# Side-chain swaps in a minibinder against alkylmercury lyase

The surface of alkylmercury lyase covered by this binder is built mostly from loops, which present hydrophobic side chains, exposed backbone and a few charges. An 88-residue minibinder lay across it, making contact mainly through its first two helices. All structures and binding outcomes here were computed, and none was measured.

Target sequence: MEITIQSFDGCPNRDLLEQRLAQALNSCGGDVTIAHHSVETPEDAARVGFRGSPTVLIDGVDPFAEGHAFVGLACRVYRTADGPSGSPSVAQLRAAIKDATTGQGEGSAL

Starting binder: SEEAFEILEFYLDDIEQVIDRMPGDPKLRAEIIKNTLKEGIVIAKDPEVKELLRELLQFVVQNPKDLEKIREGVEKIKEKIEEVRKQQ

This is the structural model for those sequences.
């Protein structure tokens, strides 16, 4: 499993996402690689379909896309059980990792 | 709705933090502020708040380095949100 964190330099919420992701992965038994991608230009944002900072991709997929088509250098707000936040909750991240692990587990069981 | 106001206030707080964290890169800072305001305009339901967001967006486009006035614009919108919430 590869997890990519996309952010712009100076993002106020990148550290929060990193903290919550570490908690969500604490019980993960699988092979996990974390990569960081700095998105610093409008051209790069368009190229990668950046949906605002911070974004988490699990195996290249944004589990929190919500059908919103916005792409660009912006701040991103997530809806959580405790209200708006700059990052998905630990529970949301755990659910997204579990869903990706279930799909990955099917492919890996060969 | 109350959720829309909460999200708007979160966006406005993030814009102020971008101002504080990125004093040395006015083009990147302005792009982030502009796009964040565009997202706020989409979710805003109150017509006065929505119009203030549009006015601030236009100001940032024309004056990306005037951080003092951009911050003043952000605070004006936060005050309008509180005023509207008290009437609800």
């Amino acid at each position: 499993m590869e997890i990519t964190i996309q952010s712009f330099d100076g993002c106020p919420n990148r550290d929060l996402l990193e903290q919550r992701l570490a908690q969500a992965l604490n019980s993960c038994g699988g092979d996990v690689t974390i990569a960081h991608h700095s998105v610093e230009t409008p051209e790069d944002a368009a190229r990668v379909g950046f949906r605002g900072s911070p974004t988490v991709l699990i195996d290249g997929v944004d589990p929190f896309a919500e059908g919103h088509a916005f792409v660009g250098l912006a701040c991103r707000v997530y809806r959580t059980a405790d209200g708006p936040s700059g990052s998905p909750s630990v529970a949301q991240l755990r659910a997204a990792i579990k869903d990706a692990t279930t799909g990955q587990g099917e492919g890996s069981a060969l | 709705s109350e959720e829309a106001f909460e999200i708007l206030e979160f966006y406005l707080d993030d814009i102020e933090q971008v101002i504080d964290r990125m004093p040395g890169d006015p083009k990147l800072r302005a792009e982030i502020i502009k796009n964040t305001l565009k997202e706020g305009i989409v979710i805003a339901k109150d017509p006065e708040v929505k119009e203030l967001l549009r006015e601030l967006l236009q100001f940032v486009v024309q004056n990306p380095k005037d951080l003092e006035k951009i911050r003043e614009g952000v605070e004006k919108i936060k005050e309008k949100i509180e005023e509207v919430r008290k009437q609800q």

Each step made one or more swaps in the best binder so far, called the reference, and was compared with it.

## Step 1: Q17Y + I32M

Binder Q17, in helix 1, rested against target P12, while I32, in helix 2, met target F8, L73 and A74. Together the swaps seemed, in the model, to diminish affinity sharply.

Y17 kept target P12 and hydrogen-bonded to the G10 backbone, and M32 added target C75. However, binder I7, F10 and D14 each lost a contact. The larger side chains may have displaced helix 1, though neither was tested alone.

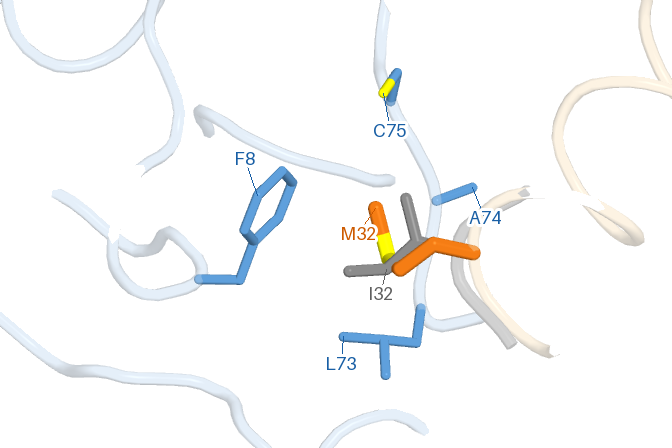
I32M beside target F8, L73, A74 and C75, with the old side chain gray, the new one orange and target residues blue. Throughout, dashed lines are the polar contacts of just the one model drawn; some don't hold up in repeat predictions, and the text doesn't count them.

## Step 2: E3Q + T36L

Binder E3, in helix 1, formed a salt bridge with target R79, and T36, in helix 2, hydrogen-bonded to the target C75 backbone. After the swaps, the binder was predicted to hold on far more loosely than the reference.

Neutral Q3 only grazed target R79, and L36 touched C75 without the hydrogen bond. Either polar loss could have mattered.

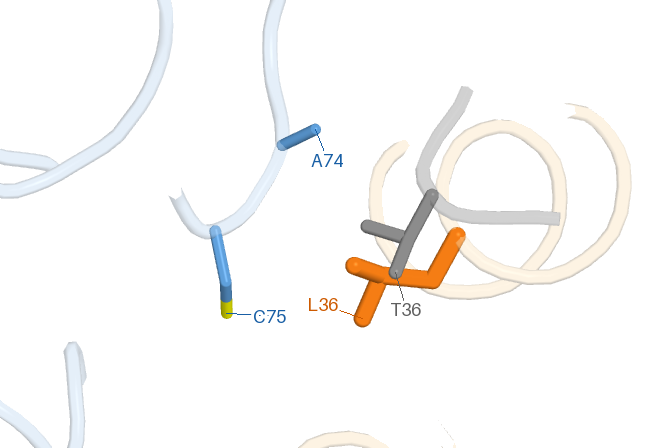
T36L beside target A74 and C75.

## Step 3: T36L

Here only binder T36, the partner of the target C75 backbone, was replaced. The variant was predicted to be strongly affinity-lowering.

This swap therefore sufficed for a large loss without E3Q. Leucine still met target C75, but it is bulkier than threonine and lacks the hydroxyl that probably secured this spot.

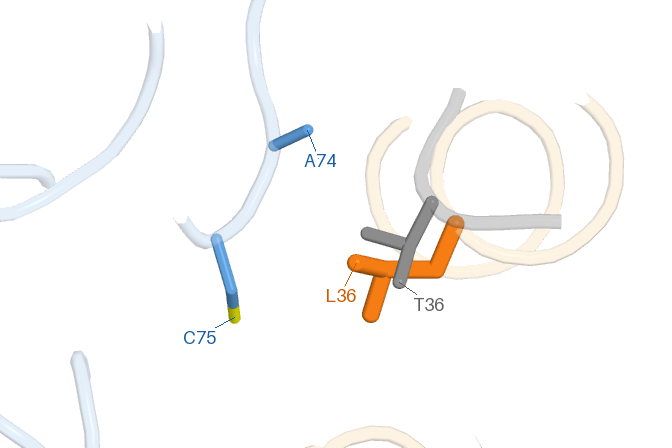
T36L, made alone, with target A74 and C75.

## Step 4: E39D

Binder E39, in helix 2, lay against target F70. Once aspartate was introduced, the modelled interaction weakened.

D39 only brushed target F70, A74 and C75. Because the charge was unchanged, glutamate's extra methylene probably supplied the reach to the aromatic ring.

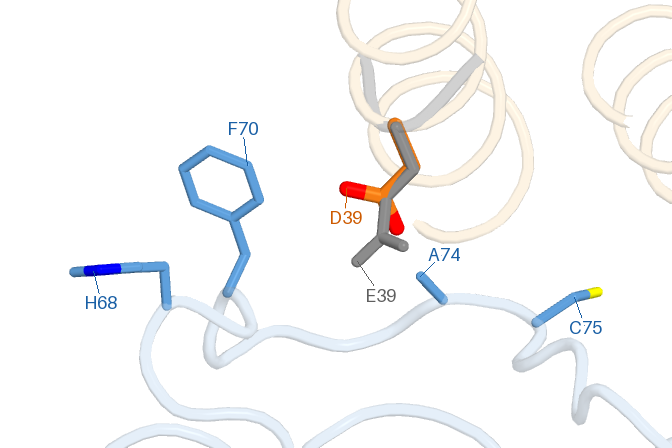
E39D near target H68, F70, A74 and C75.

## Step 5: F10V + D14Q

In helix 1, binder F10 covered target V77, P84, S85 and G86, while D14 touched target P12 and C75 and hydrogen-bonded to N13. The model indicated improved binding, and this variant became the reference.

V10 retained only target V77 and P84. Q14 kept P12 and C75 but moved its hydrogen bond to the target R76 backbone. Meanwhile, binder L28 drew away from target E40 and L73. A smaller residue beside a longer, neutral one may have seated the helix better, but their contributions were not separated.

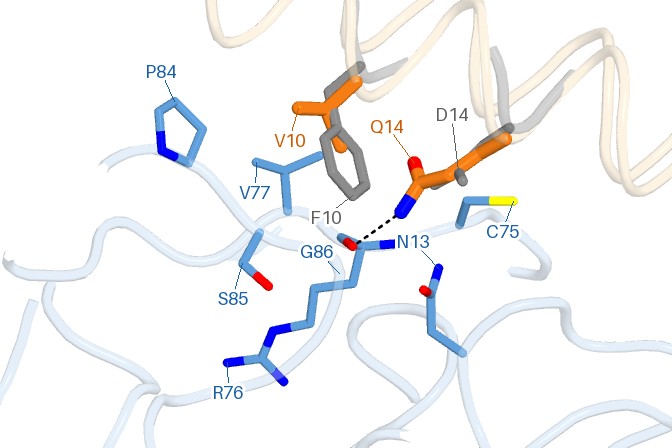
F10V + D14Q with target N13, C75, R76, V77, P84, S85 and G86.

## Step 6: D46R

Binder D46 sat in a loop and had no consistent contact with the target. The variant was expected to bind much less strongly than the reference.

R46 made no lasting contact either, yet binder R21 lost target C11 and P12, and E31 lost target P42. The contacts do not explain this distant effect.

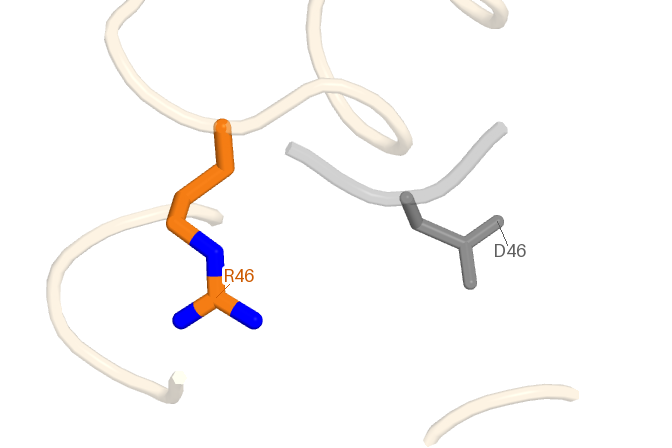
D46R, with the old binder laid onto the new pose and no target residue close enough to draw.

## Step 7: I32R

Binder I32 nestled among target F8, L73 and A74. Arginine there appeared to diminish predicted affinity.

R32 kept target F8 and gained a salt bridge and backbone hydrogen bond with E40, but left L73 and A74. Binder V18 and M22 also lost target F8. The new polar bonds apparently could not repay the lost hydrophobic packing.

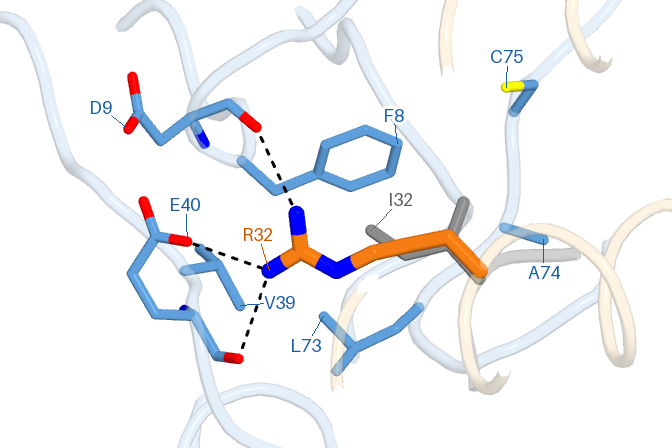
I32R among target F8, D9, V39, E40, L73, A74 and C75.

## Step 8: E31W + N35W

In helix 2, binder E31 touched target P42 and L73, while N35 met target F70 and A74 and hydrogen-bonded to the L73 backbone. With both swaps, the modelled binder held on more loosely than the reference.

W31 retained only target P42 and W35 only F70, and binder I32 lost target A74. Two bulky indoles a turn apart may have propped the helix away from the target loop.

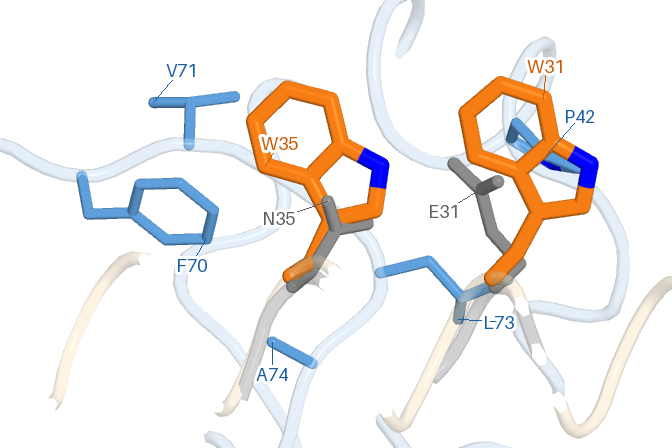
E31W + N35W with target P42, F70, V71, L73 and A74.

## Step 9: E3K + V10R

Binder E3 paired with target R79, and V10 leaned on target V77 and P84. The prediction classed this variant as strongly affinity-lowering.

K3 lost steady hold of the target. R10 kept valine's partners, while binder I7 shifted from target V77 to R79. Adding positive charges near target R79 plausibly replaced attraction with repulsion, although neither swap was isolated.

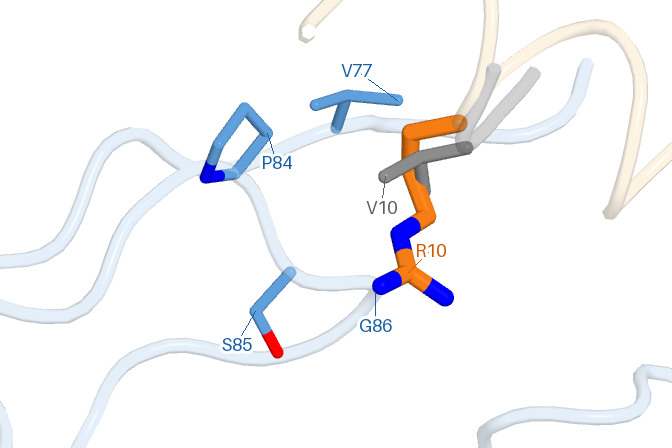
V10R beside target V77, P84, S85 and G86.

## Step 10: I7L

Binder I7, in helix 1, sat against target V77 and P84. Once leucine took its place, the computed interaction weakened.

L7 touched target R79 and P84 but not V77. The two residues are isomers, so shape was the likely cause: isoleucine branches nearer the backbone, which may suit V77.

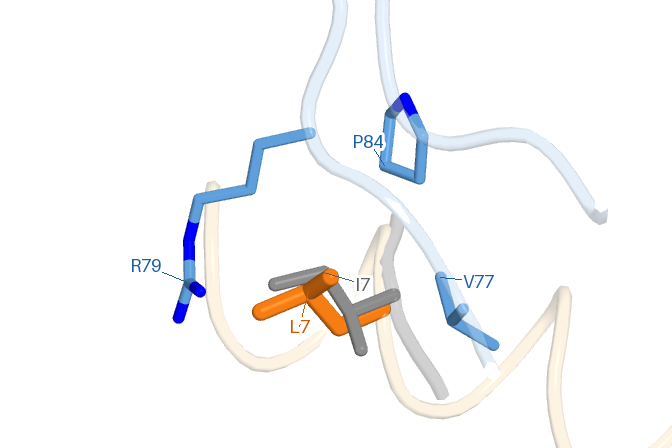
I7L with target V77, R79 and P84.

## Step 11: I32V

This swap shortened binder I32, the neighbor of target F8, L73 and A74. The model indicated essentially unaltered binding, and the reference stayed.

V32 kept all of those partners. Binder L28 gained target F8 and L73, while R21 lost its hydrogen bond to the target C11 backbone. A compact, branched hydrophobic residue seemed sufficient here.

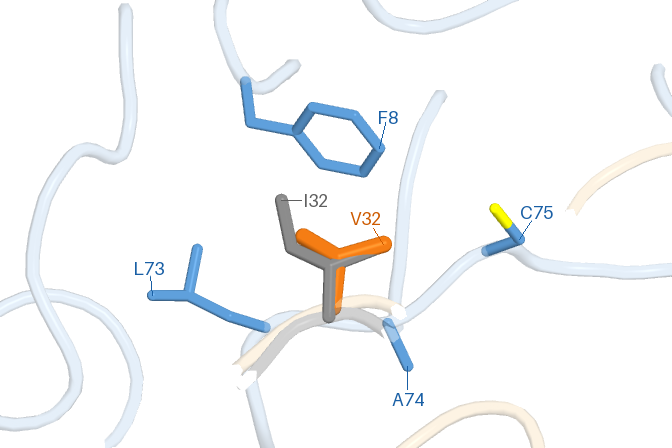
I32V among target F8, L73, A74 and C75.

## Step 12: I7N + Q14M

Binder I7 contacted target V77 and P84, while Q14 touched target P12 and C75 and bonded to the R76 backbone. The variant was predicted to bind far less strongly than the reference.

N7 only skimmed the target, and M14 met target C75 and V77 without a hydrogen bond. Making a hydrophobic position polar and a polar position hydrophobic may have mismatched both sites.

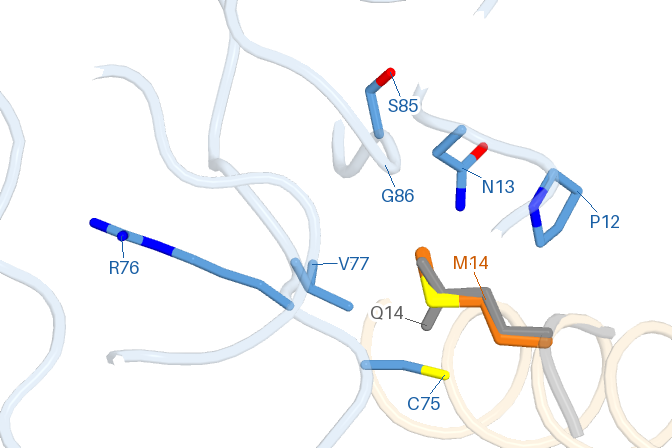
Q14M near target P12, N13, C75, R76, V77, S85 and G86.

## Step 13: Q14T

Binder Q14, which reached target P12, C75 and the R76 backbone, was now changed alone. Threonine seemed to diminish affinity in the model.

T14 kept target C75 and hydrogen-bonded to N13, as the original aspartate had, but lost P12 and R76. This suggested that reaching the R76 backbone requires a longer polar side chain.

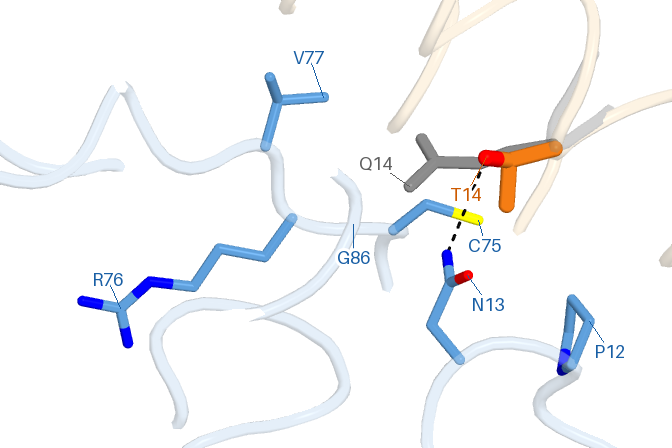
Q14T near target P12, N13, C75, R76, V77 and G86.

## Step 14: E3M + I32R

Binder E3 supplied the salt bridge to target R79, and I32 lay against target F8, L73 and A74. After these swaps, the binder was predicted to hold on more loosely than the reference.

M3 touched target P84 instead of R79, and R32 again traded L73 and A74 for E40. Since I32R alone had also lowered predicted binding, the effect of E3M remained unclear.

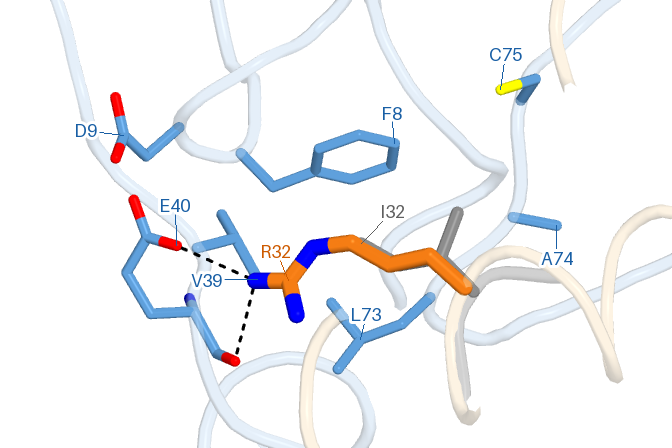
I32R with target F8, D9, V39, E40, L73, A74 and C75.

## Step 15: M22Y + N35F

Binder M22, in the loop after helix 1, touched target F8, while N35 met target F70, A74 and the L73 backbone. The variant was predicted to be roughly affinity-preserving, so the reference stayed.

Y22 kept target F8. F35 gave up the hydrogen bond but spread across target P42, F70, L73 and A74, while binder R21 lost target C11 and P12. Gains and losses may have cancelled.

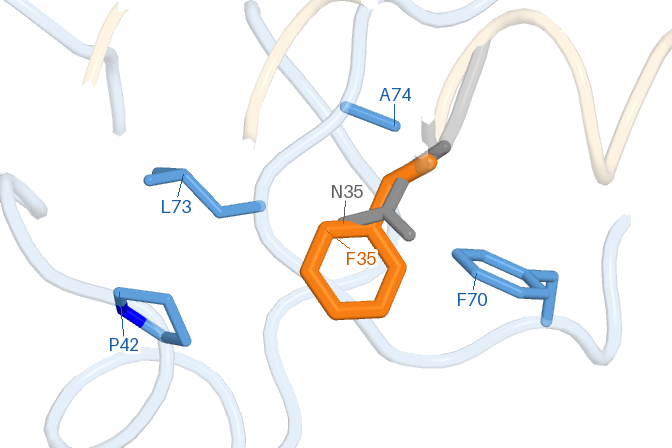
N35F with target P42, F70, L73 and A74.

## Step 16: L28K

Binder L28, in helix 2, made only glancing contact with target E40 and L73. Once lysine was introduced, the modelled interaction strengthened, and this variant became the reference.

K28 laid its hydrocarbon stem against target F8, hydrogen-bonded to the D9 backbone and formed a salt bridge with E40. Unlike R32, it engaged E40 from a position with little packing to lose, which probably explained the difference.

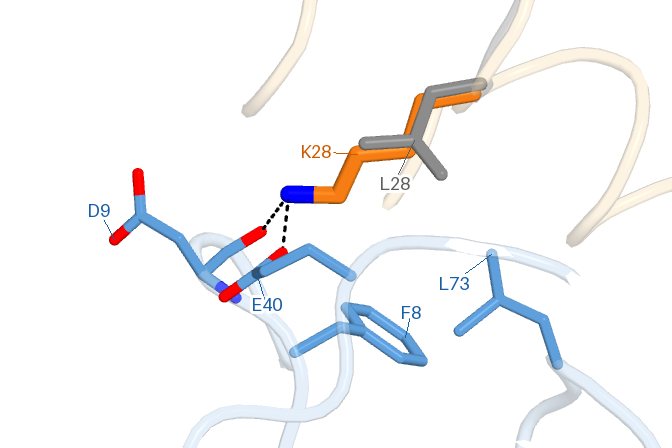
L28K with target F8, D9, E40 and L73.

## The resulting binder

The best design carried F10V + D14Q + L28K. It was predicted to bind far better than the starting binder, with a confidently modelled interface.

Final binder: SEEAFEILEVYLDQIEQVIDRMPGDPKKRAEIIKNTLKEGIVIAKDPEVKELLRELLQFVVQNPKDLEKIREGVEKIKEKIEEVRKQQ

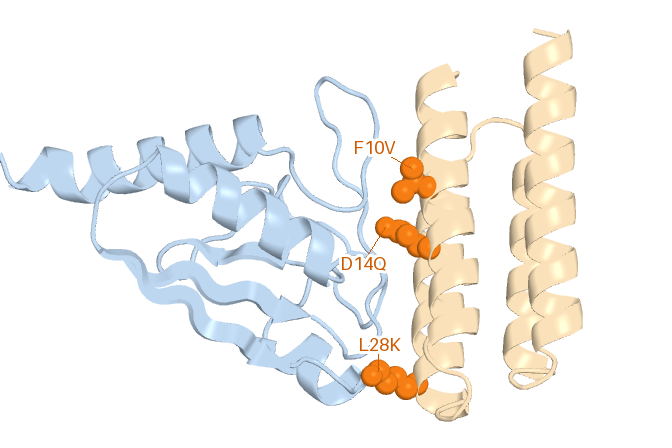
The final complex, with the target pale blue, the binder pale orange and side chains that differ from the start as orange spheres.

## What this target wants

The predictions favored compact, branched hydrophobic residues at binder positions 7 and 32: isoleucine against target V77 and P84, and isoleucine or valine against target F8, L73 and A74. They also favored polar side chains that reach exposed target backbone, with binder Q14 bonding to R76 and T36 to C75. Valine at position 10 was favored together with Q14.

Toward the edges, the models preferred binder K28 beside target E40 and the full length of binder E39 against target F70. Binder E3 paired with target R79, although every replacement there came with another swap. Position 35 accepted asparagine or, alongside M22Y, phenylalanine.

The predictions argued against leucine at binder positions 7 or 36, threonine at 14, arginine at 32, paired tryptophans at 31 and 35, and added positive charge at 3 and 10 together. They also disfavored D46R, despite its distance from the target.